# Fitting an antibody to an IrrE-like protein

The surface this antibody covers is mostly helical, with patches of hydrocarbon and aromatic side chains bordered by polar groups, loops and short strands. It belongs to an IrrE N-terminal-like domain-containing protein from Microbacteriaceae.

Target sequence: MGTYDPYEHAAQLGINVVHRPIRTANGFWYPDHNLIVIRSGMRAVHDRSALAHEIGHAVLGHRDDRPKHETQADRYAALHLIDDDDVARVCAWTQDSAKIAAELGVSGKLWRVWANVRRQQGGDLDQGVA

Starting antibody Fv: VH: EVQLVESGGGLIQPGGSLRLSCAASGFTFSSYAMSWVRQAPGKGLEWVSVINNNGNIFYADSVKGRFTISRDNSKNTLYLQMSSLRAEDTAVYYCARVDYLRLDYWGQGTMVTVSS VL: DIQMTQSPFTLSASVGDRVTITCRASQSIRIDLNWYQQKPGKAPKLLIYAAYDLQSGVPSRFSGSESGTDFTLTISSLQPEDFATYYCQQGFKYPYTFGQGTKVEIK

Structure prediction before any mutation:
Amino acid sequence: MGTYDPYEHAAQLGINVVHRPIRTANGFWYPDHNLIVIRSGMRAVHDRSALAHEIGHAVLGHRDDRPKHETQADRYAALHLIDDDDVARVCAWTQDSAKIAAELGVSGKLWRVWANVRRQQGGDLDQGVA
Amino acid sequence: EVQLVESGGGLIQPGGSLRLSCAASGFTFSSYAMSWVRQAPGKGLEWVSVINNNGNIFYADSVKGRFTISRDNSKNTLYLQMSSLRAEDTAVYYCARVDYLRLDYWGQGTMVTVSS
Amino acid sequence: DIQMTQSPFTLSASVGDRVTITCRASQSIRIDLNWYQQKPGKAPKLLIYAAYDLQSGVPSRFSGSESGTDFTLTISSLQPEDFATYYCQQGFKYPYTFGQGTKVEIK
């Protein structure tokens, strides 16, 4: 796993985190209560990914789950959970997305989000080569 | 409207003590972390301290052991107790509301001058 | 502690110019980088948080971007009210730290 721990981050930010047996989502952000609720019983990779997503809602000032806010929260989570140096290390021996996500300790969704963000940034560099 | 008003600044001799206050209004004070940031005359910004809404406290190394941040949620007031003051503590002291990673509202500042 | 290095220290520009200010972190801060504007005798004002997002009420001519540990504030068309000092600040971990500032002056 990278150097980012979302539980340490939530504690630093003063955000309250609880686990409940919810079934409709992996987590919720409640801005008026300074509270993140995470679905109990998930595997560590999904628990970690869900918490980082909800922290994204908090730090970005989101008060609802509209699609733009969900996309922004996923982007925040991916860019925090996934370290560029760790990606370079894992991608040196595999191109398999499932193995990459597993080695990075993130959901396959967040790995794809990260890859998409970095591909768009790489496109800007390609324009500079001409 | 969010308002933050600092008070308690003034002229003090080295080694002295001073207590700053910041009166907050226009938001639910207990729901936010609060921070002090200072700026020496003609210089840049320096973060001083934060107190989270859950009571956790952090200090810059330059003030650790000499300054104490506290809050009184019943009075919507943030405090900074400064002791063992030095010339390098001379600055405008700003109170700021902390919205997680960002300092989104700032007071006008109060001037502290530490001089013989 | 995470050091934040701004460049340039001072920048001269005319109204209508595109202005770019850079801030470099001494280690990864992910995207937890904020930009502030400060006018003489006034408190700083938050412009951009999380490297990209505009604070409410900030004009759309302001934008932010990042690449690794390099962060950029851009003003697409400088206005008279934009002559000020700009600070970056990392919000990734305590102690929070600021860049030394970039003063944008009239040319």
């Amino acid at each position: 796993m990278g150097t980012y721990d979302p539980y340490e981050h939530a504690a630093q930010l003063g955000i309250n985190v609880v686990h409940r047996p919810i079934r409709t989502a992996n987590g919720f952000w409640y801005p008026d209560h300074n509270l993140i609720v995470i679905r109990s019983g998930m595997r560590a990779v999904h628990d970690r990914s869900a918490l980082a997503h909800e922290i994204g809602h908090a730090v970005l000032g989101h008060r609802d789950d509209r699609p733009k806010h969900e996309t922004q929260a996923d982007r925040y989570a991916a860019l925090h959970l996934i370290d560029d140096d760790d990606v370079a290390r894992v991608c040196a021996w595999t191109q398999d997305s499932a193995k990459i996500a597993a080695e990075l300790g993130v959901s396959g969704k967040l790995w794809r989000v990260w890859a998409n963000v970095r591909r768009q940034q790489g496109g800007d560099l390609d324009q500079g080569v001409a | 409207e969010v308002q933050l008003v600092e008070s308690g600044g003034g002229l003090i001799q080295p080694g002295g003590s001073l207590r700053l206050s910041c009166a907050a209004s226009g938001f639910t004070f207990s729901s936010y972390a609060m921070s002090w940031v200072r700026q020496a005359p003609g210089k840049g910004l320096e973060w001083v301290s934060v107190i989270n809404n859950n009571g956790n406290i952090f200090y810059a190394d330059s003030v650790k052991g000499r300054f104490t941040i506290s809050r009184d949620n019943s009075k919507n007031t943030l405090y900074l107790q400064m002791s063992s003051l030095r010339a390098e503590d001379t600055a405008v002291y700003y109170c700021a509301r902390v919205d997680y990673l960002r300092l989104d509202y700032w007071g006008q500042g109060t001037m502290v001058t530490v001089s013989s | 502690d995470i050091q934040m290095t701004q460049s340039p220290f001072t920048l001269s520009a005319s109204v209508g110019d595109r202005v770019t200010i850079t801030c470099r972190a001494s280690q990864s801060i992910r995207i937890d980088l904020n930009w502030y504007q400060q006018k003489p005798g006034k408190a700083p004002k938050l412009l951009i948080y999380a490297a990209y997002d505009l604070q409410s009420g900030v004009p759309s001519r302001f934008s932010g971007s990042e690449s690794g540990t390099d962060f950029t504030l851009t003003i697409s068309s400088l206005q008279p009210e934009d002559f000020a000092t700009y600070y970056c600040q990392q919000g990734f971990k305590y102690p929070y730290t600021f860049g030394q500032g970039t003063k944008v002056e009239i040319k």

All structures and binding effects here are computed, not measured in a laboratory.

Heavy-chain residues carry the prefix H:, light-chain residues L:, and target residues none. Numbering is sequential along each chain. Each trial edits the best design so far, called the parent sequence.

## Trial 1: H:Y100F/L:D53Y

Problem: Is H:Y100F/L:D53Y a favourable change for binding?

Solution: Yes, it is predicted to be strongly favourable, and both edits enter the parent sequence. In CDR-H3, H:F100 gives up tyrosine's hydrogen bond to N34 but stays against L13, I15, W29, A58 and V59, a hydrophobic patch that suits a plain ring. In CDR-L2, L:D53 only grazes L60, whereas L:Y53 rests against L60 and Q72. Neighbouring L:Y52 gains a hydrogen bond to Q121. Better nonpolar coverage may explain the gain, though neither edit can claim it alone.

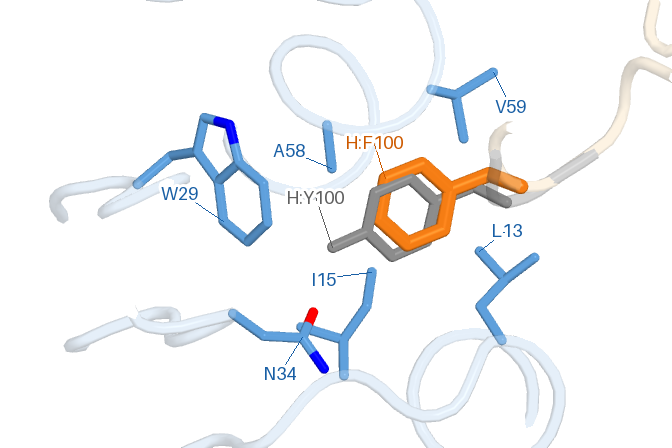
H:Y100F beside L13, I15, W29, N34, A58 and V59, with the old side chain gray, the new one orange and target residues blue. Only one of the repeated predictions is pictured each time, with dashes for its possible hydrogen bonds; some don't hold up in repeat predictions, and the text doesn't count them.

## Trial 2: L:D32L/L:F92I

Problem: How would you describe the impact of L:D32L/L:F92I?

Solution: Very negative, by prediction. In the parent sequence, L:D32 of CDR-L1 hydrogen-bonds to Y76 and H80, while L:F92 of CDR-L3 lies against Y4 and H80. Leucine cannot make those bonds and isoleucine has no ring. The variant cannot be placed reliably, so either loss could matter.

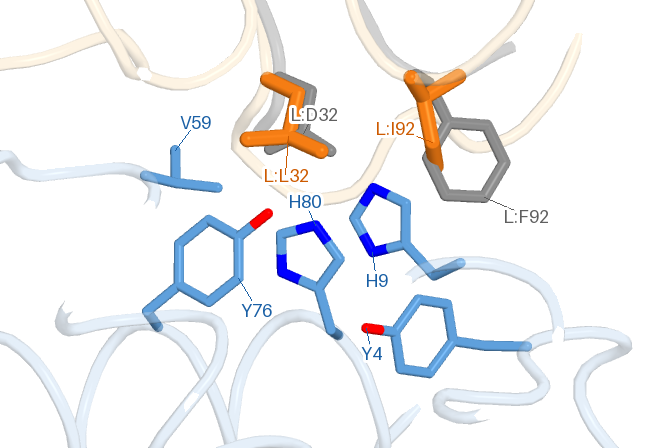
L:D32L/L:F92I overlaid near Y4, Y76 and H80.

## Trial 3: H:N52Y/H:N56S

Problem: What happens to affinity when H:N52Y/H:N56S is introduced?

Solution: Predicted affinity falls. In CDR-H2, H:Y52 keeps asparagine's hydrogen bond to the Q12 backbone and adds contact with L13 and G14, while H:S56 loses a faint touch on A11. These contacts do not readily explain the decline.

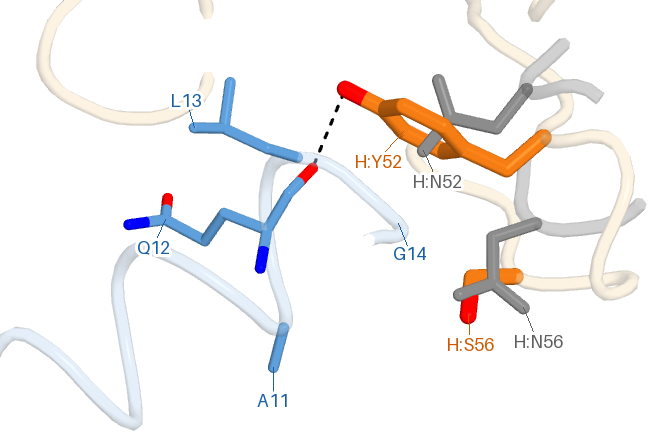
H:N52Y/H:N56S beside A11, Q12, L13 and G14.

## Trial 4: L:K93T

Problem: Is L:K93T predicted to improve on the parent sequence?

Solution: No, it is a step backward. This CDR-L3 lysine only brushes Q12, and threonine hydrogen-bonds to it. The contacts leave the result unexplained, but an extra bond evidently guarantees nothing.

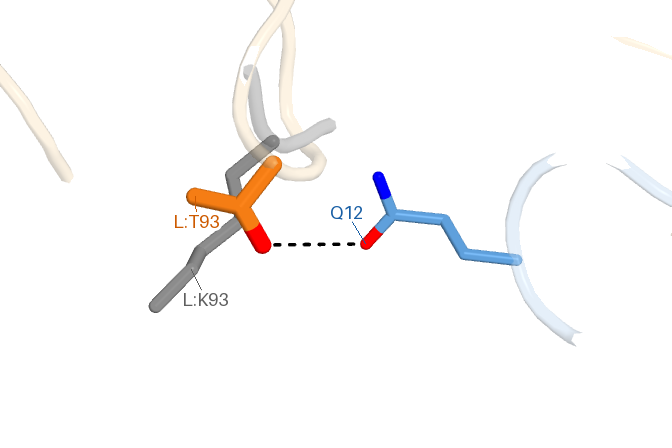
L:K93T beside Q12.

## Trial 5: L:Y52V

Problem: Is the L:Y52V variant a tighter or a looser binder?

Solution: Much looser, in the model. The CDR-L2 tyrosine hydrogen-bonds to Q121, while valine merely skims R75. Framework residue L:E66 gains a salt bridge to R75, but L:D32 packs less well with Y76. Valine probably lacks the reach this position needs.

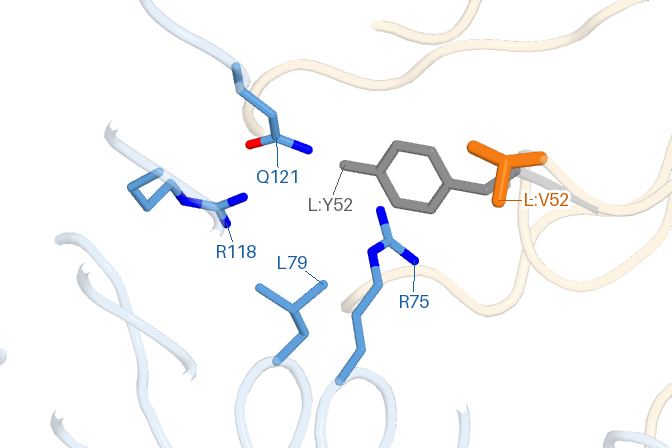
L:Y52V among R75, L79, R118 and Q121.

## Trial 6: H:L101H

Problem: Does H:L101H favour binding?

Solution: No, it is predicted to be highly unfavourable. The CDR-H3 leucine sits against V59, whereas histidine contacts Q12 and L13. H:F100 loses W29, and L:D32 loses its hold on Y76. A polar ring here seems to unsettle both chains.

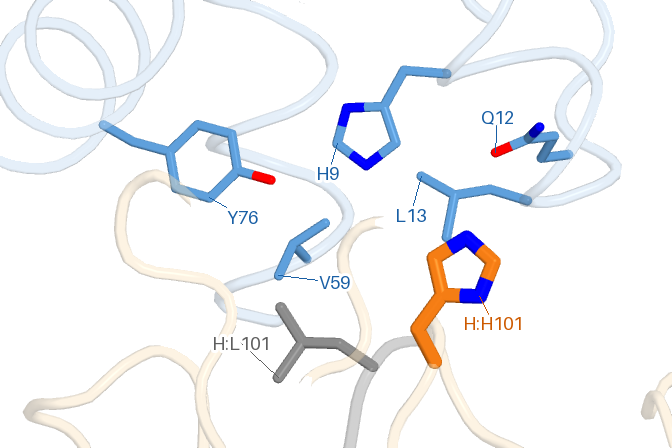
H:L101H among Q12, L13, V59 and Y76.

## Trial 7: H:R102I

Problem: What impact does H:R102I have on binding?

Solution: A large negative one, by prediction. This CDR-H3 arginine hydrogen-bonds to the V59 backbone. Isoleucine's side chain has no donor, which may be why no dependable binding arrangement emerges.

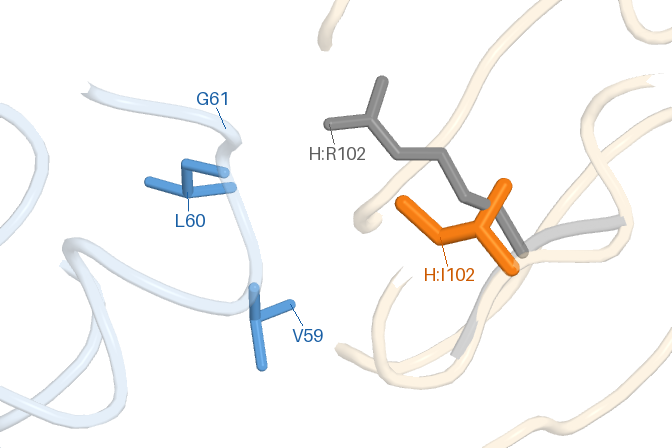
H:R102I overlaid near V59, L60 and G61.

## Trial 8: L:K93H/L:Y94L

Problem: Where does affinity go with L:K93H/L:Y94L?

Solution: Computed affinity falls sharply. In CDR-L3, L:K93 lightly touches Q12, while L:Y94 leans against it and bonds to it through its own backbone. Losing that ring may hurt, but the variant's placement is too uncertain to tell.

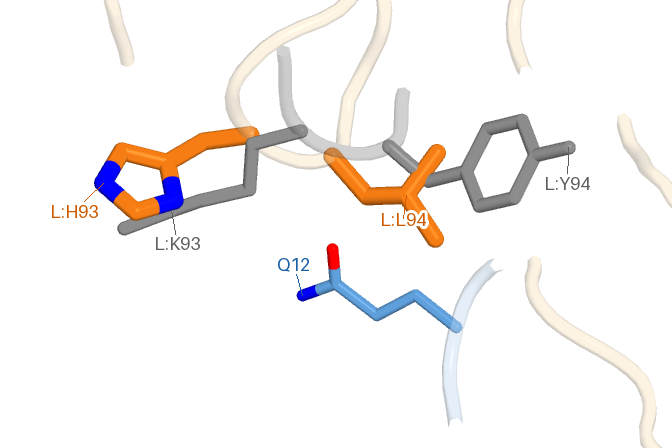
L:K93H/L:Y94L beside Q12.

## Trial 9: H:R102Y/L:D32N

Problem: Should we expect H:R102Y/L:D32N to improve on the parent sequence?

Solution: No, it is a long step backward in the model. The antibody binds in a different orientation. H:Y102 finds no lasting partner in place of the V59 backbone, and L:N32 trades Y76 and H80 for Y30. Both edits remove a charge, and either could be responsible.

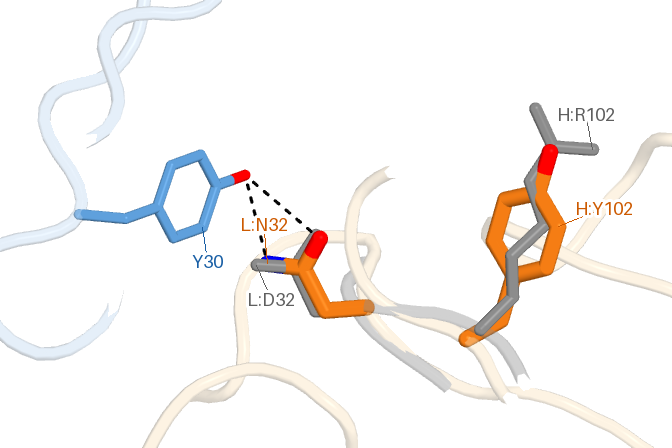
H:R102Y/L:D32N near Y30, with the designs superimposed.

## Trial 10: H:N52L/L:D32Q

Problem: Does H:N52L/L:D32Q tighten or loosen binding?

Solution: It loosens predicted binding greatly. H:L52 forfeits the bond to the Q12 backbone and only skims A11 through G14. L:Q32 retains its bonds to Y76 and H80, though L:F92 loses H80 as L:I31 gains it. The missing hydrogen bond and the missing charge are both plausible causes.

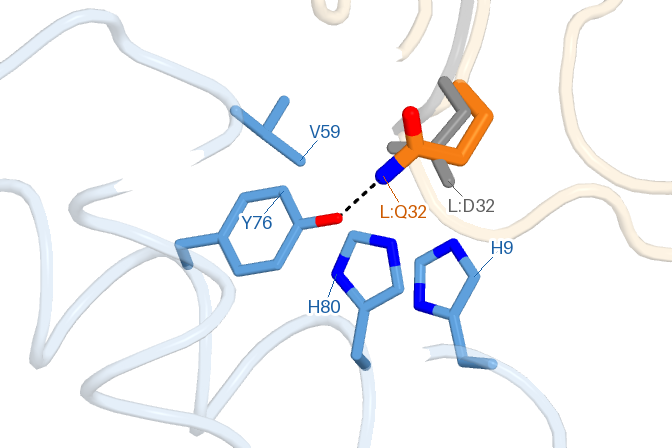
L:D32Q among H9, V59, Y76 and H80.

## Trial 11: L:Y53L

Problem: Is L:Y53L a favourable change?

Solution: No, it is expected to be very unfavourable. Tyrosine spans L60 and Q72, but leucine ends up against P21 as the antibody shifts. H:N52 loses its Q12 bond, H:F100 loses L13 and L:I31 loses Y76. Hydrophobicity alone seems insufficient here, and the broad ring may help seat the antibody.

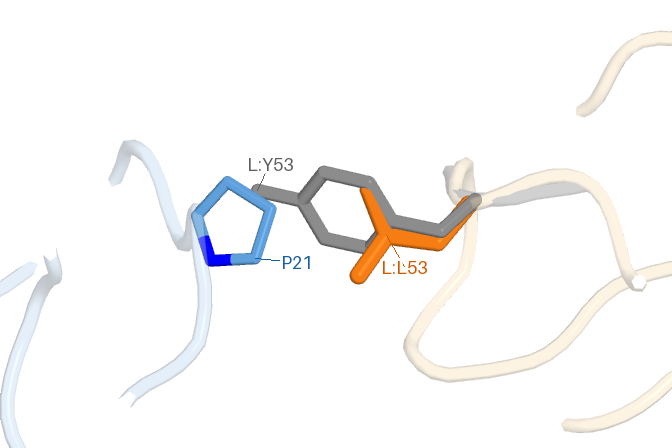
L:Y53L near P21, with the designs superimposed.

## Trial 12: H:F58H/H:R102Y

Problem: How would you describe the effect of H:F58H/H:R102Y?

Solution: Strongly negative, in the computation, with no trustworthy placement for the variant. H:F58 of CDR-H2 has only glancing contact with Q12. Losing the bond from H:R102 to V59 is the likelier cause given trial 7, though the edits are not separated.

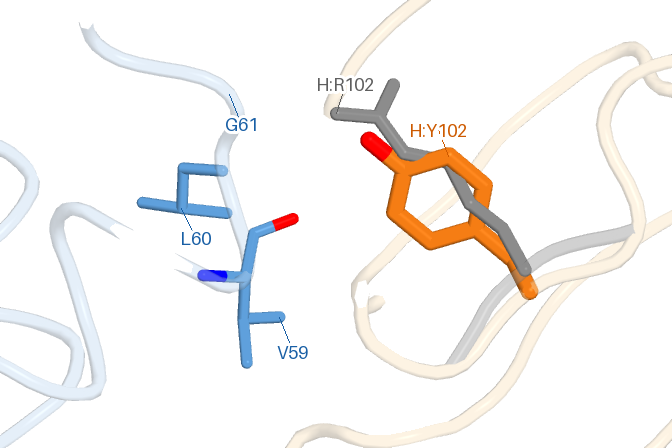
H:R102Y overlaid near V59, L60 and G61.

## Trial 13: H:N53S/L:F92L

Problem: What happens to affinity with H:N53S/L:F92L?

Solution: Modelled affinity drops steeply. In CDR-H2, H:S53 loses asparagine's slight contact with G14 and N34. L:L92 meets H9 instead of Y4 and H80, and its backbone bond to Q12 disappears. H:L101 also moves from V59 to L13. Leucine may substitute poorly among aromatic neighbours, though serine could share the blame.

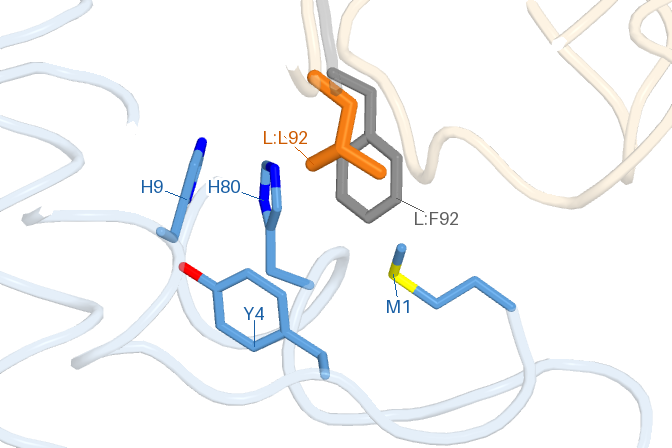
L:F92L among Y4, H9 and H80.

## Trial 14: H:N56R

Problem: Is H:N56R predicted to improve on the parent sequence?

Solution: Yes, it is an improvement, and the edit is carried forward. The CDR-H2 asparagine hardly reaches A11, while arginine hydrogen-bonds to its backbone, probably thanks to its length and its donor-rich tip. Meanwhile L:Y53 gains contact with D126, and L:Y52 lets go of Q121, so that particular bond appears dispensable.

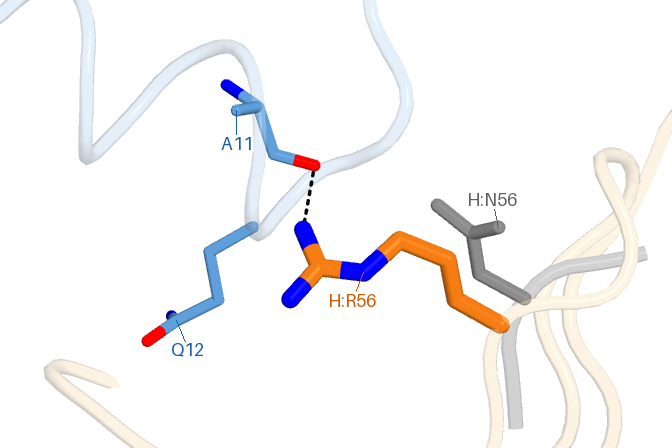
H:N56R beside A11 and Q12.

## Trial 15: H:N53Y/L:K93S

Problem: Is the H:N53Y/L:K93S variant tighter or looser?

Solution: Far looser, by prediction. H:Y53 turns light contact into hydrogen bonds with N16, N34 and the G14 backbone, while L:S93 grazes Q12 as lysine does. However, H:N52, H:R102 and L:R30 lose their bonds to the backbones of Q12, V59 and G2, respectively. The new bonds may come at the expense of better ones.

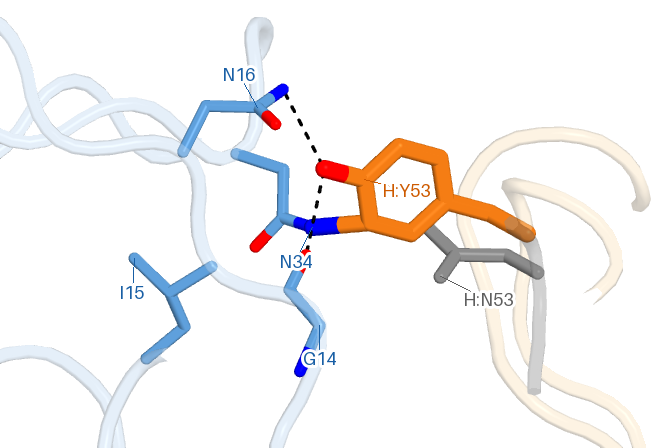
H:N53Y beside G14, I15, N16 and N34.

## Trial 16: L:F92S

Problem: Would L:F92S be favourable for binding?

Solution: No, the prediction is unfavourable. Serine preserves the bond from its own backbone to Q12 but loses contact with Y4, suggesting that the phenylalanine ring itself contributes.

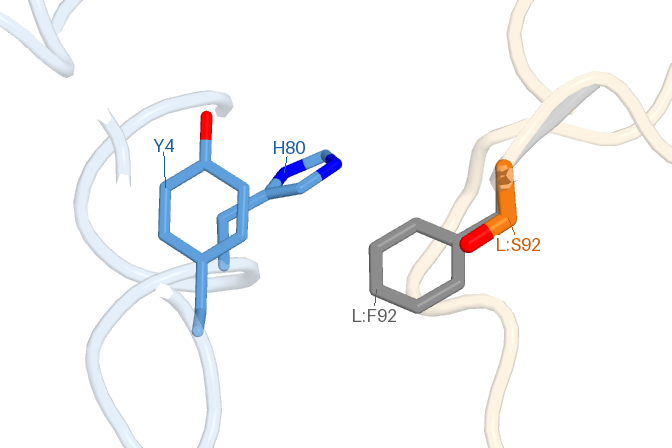
L:F92S near Y4 and H80.

## Trial 17: H:R102I

Problem: What is the impact of H:R102I with H:R56 in place?

Solution: Severely negative, according to the model. The bond to the V59 backbone is gone, isoleucine finds no stable contact, and the antibody settles in another orientation. As in trial 7, arginine appears to anchor the complex.

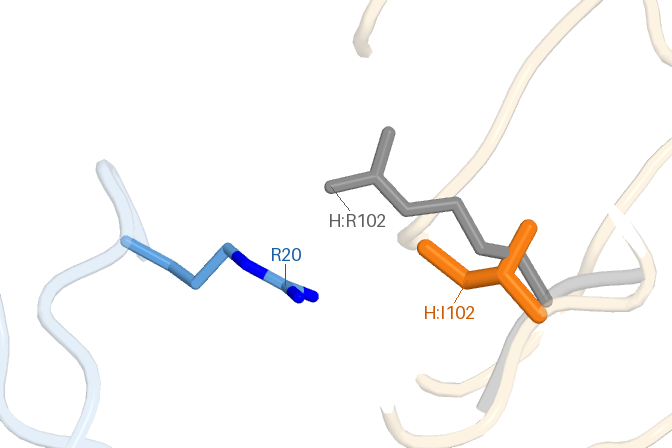
H:R102I near R20, with the designs superimposed.

## What this target wants

The best design comes from trial 14. It carries H:N56R/H:Y100F/L:D53Y and is predicted to bind far better than the start, with a confidently modelled interface.

Final antibody Fv: VH: EVQLVESGGGLIQPGGSLRLSCAASGFTFSSYAMSWVRQAPGKGLEWVSVINNNGRIFYADSVKGRFTISRDNSKNTLYLQMSSLRAEDTAVYYCARVDFLRLDYWGQGTMVTVSS VL: DIQMTQSPFTLSASVGDRVTITCRASQSIRIDLNWYQQKPGKAPKLLIYAAYYLQSGVPSRFSGSESGTDFTLTISSLQPEDFATYYCQQGFKYPYTFGQGTKVEIK

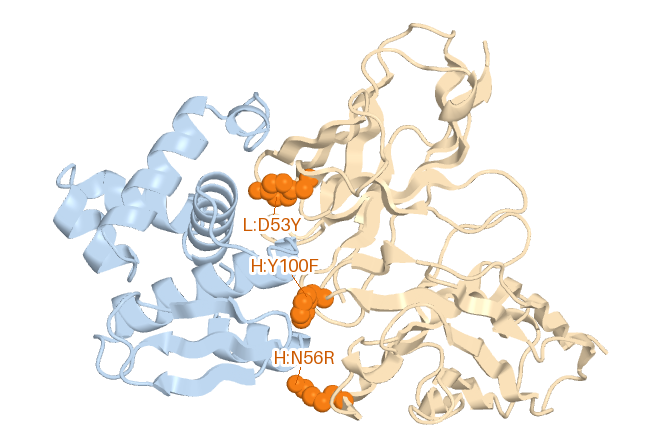
The final complex, with the target pale blue, the binder pale orange and side chains that differ from the start as orange spheres.

The predictions favour a hydrophobic centre, with H:F100 on the patch around L13, W29 and V59, and H:L101 against V59. Around it they favour aromatic rings: L:Y53 over L60 and Q72, L:Y52 now against L125, and L:F92 against Y4.

They also favour hydrogen-bond donors that reach the target's backbone, notably H:R102 at V59 and H:R56 at A11. H:N52 at Q12, L:D32 at Y76 and H80, and L:Y94 at Q12 look worth keeping, although each is changed only alongside another edit. L:R30 and L:E66 form salt bridges with D83 and R118, but neither is tested.

The predictions argue against shrinking the light chain's contact rings, putting histidine at H:101, or replacing H:R102 or L:K93. They also caution against chasing contacts for their own sake, since several variants gain a hydrogen bond and still fare worse.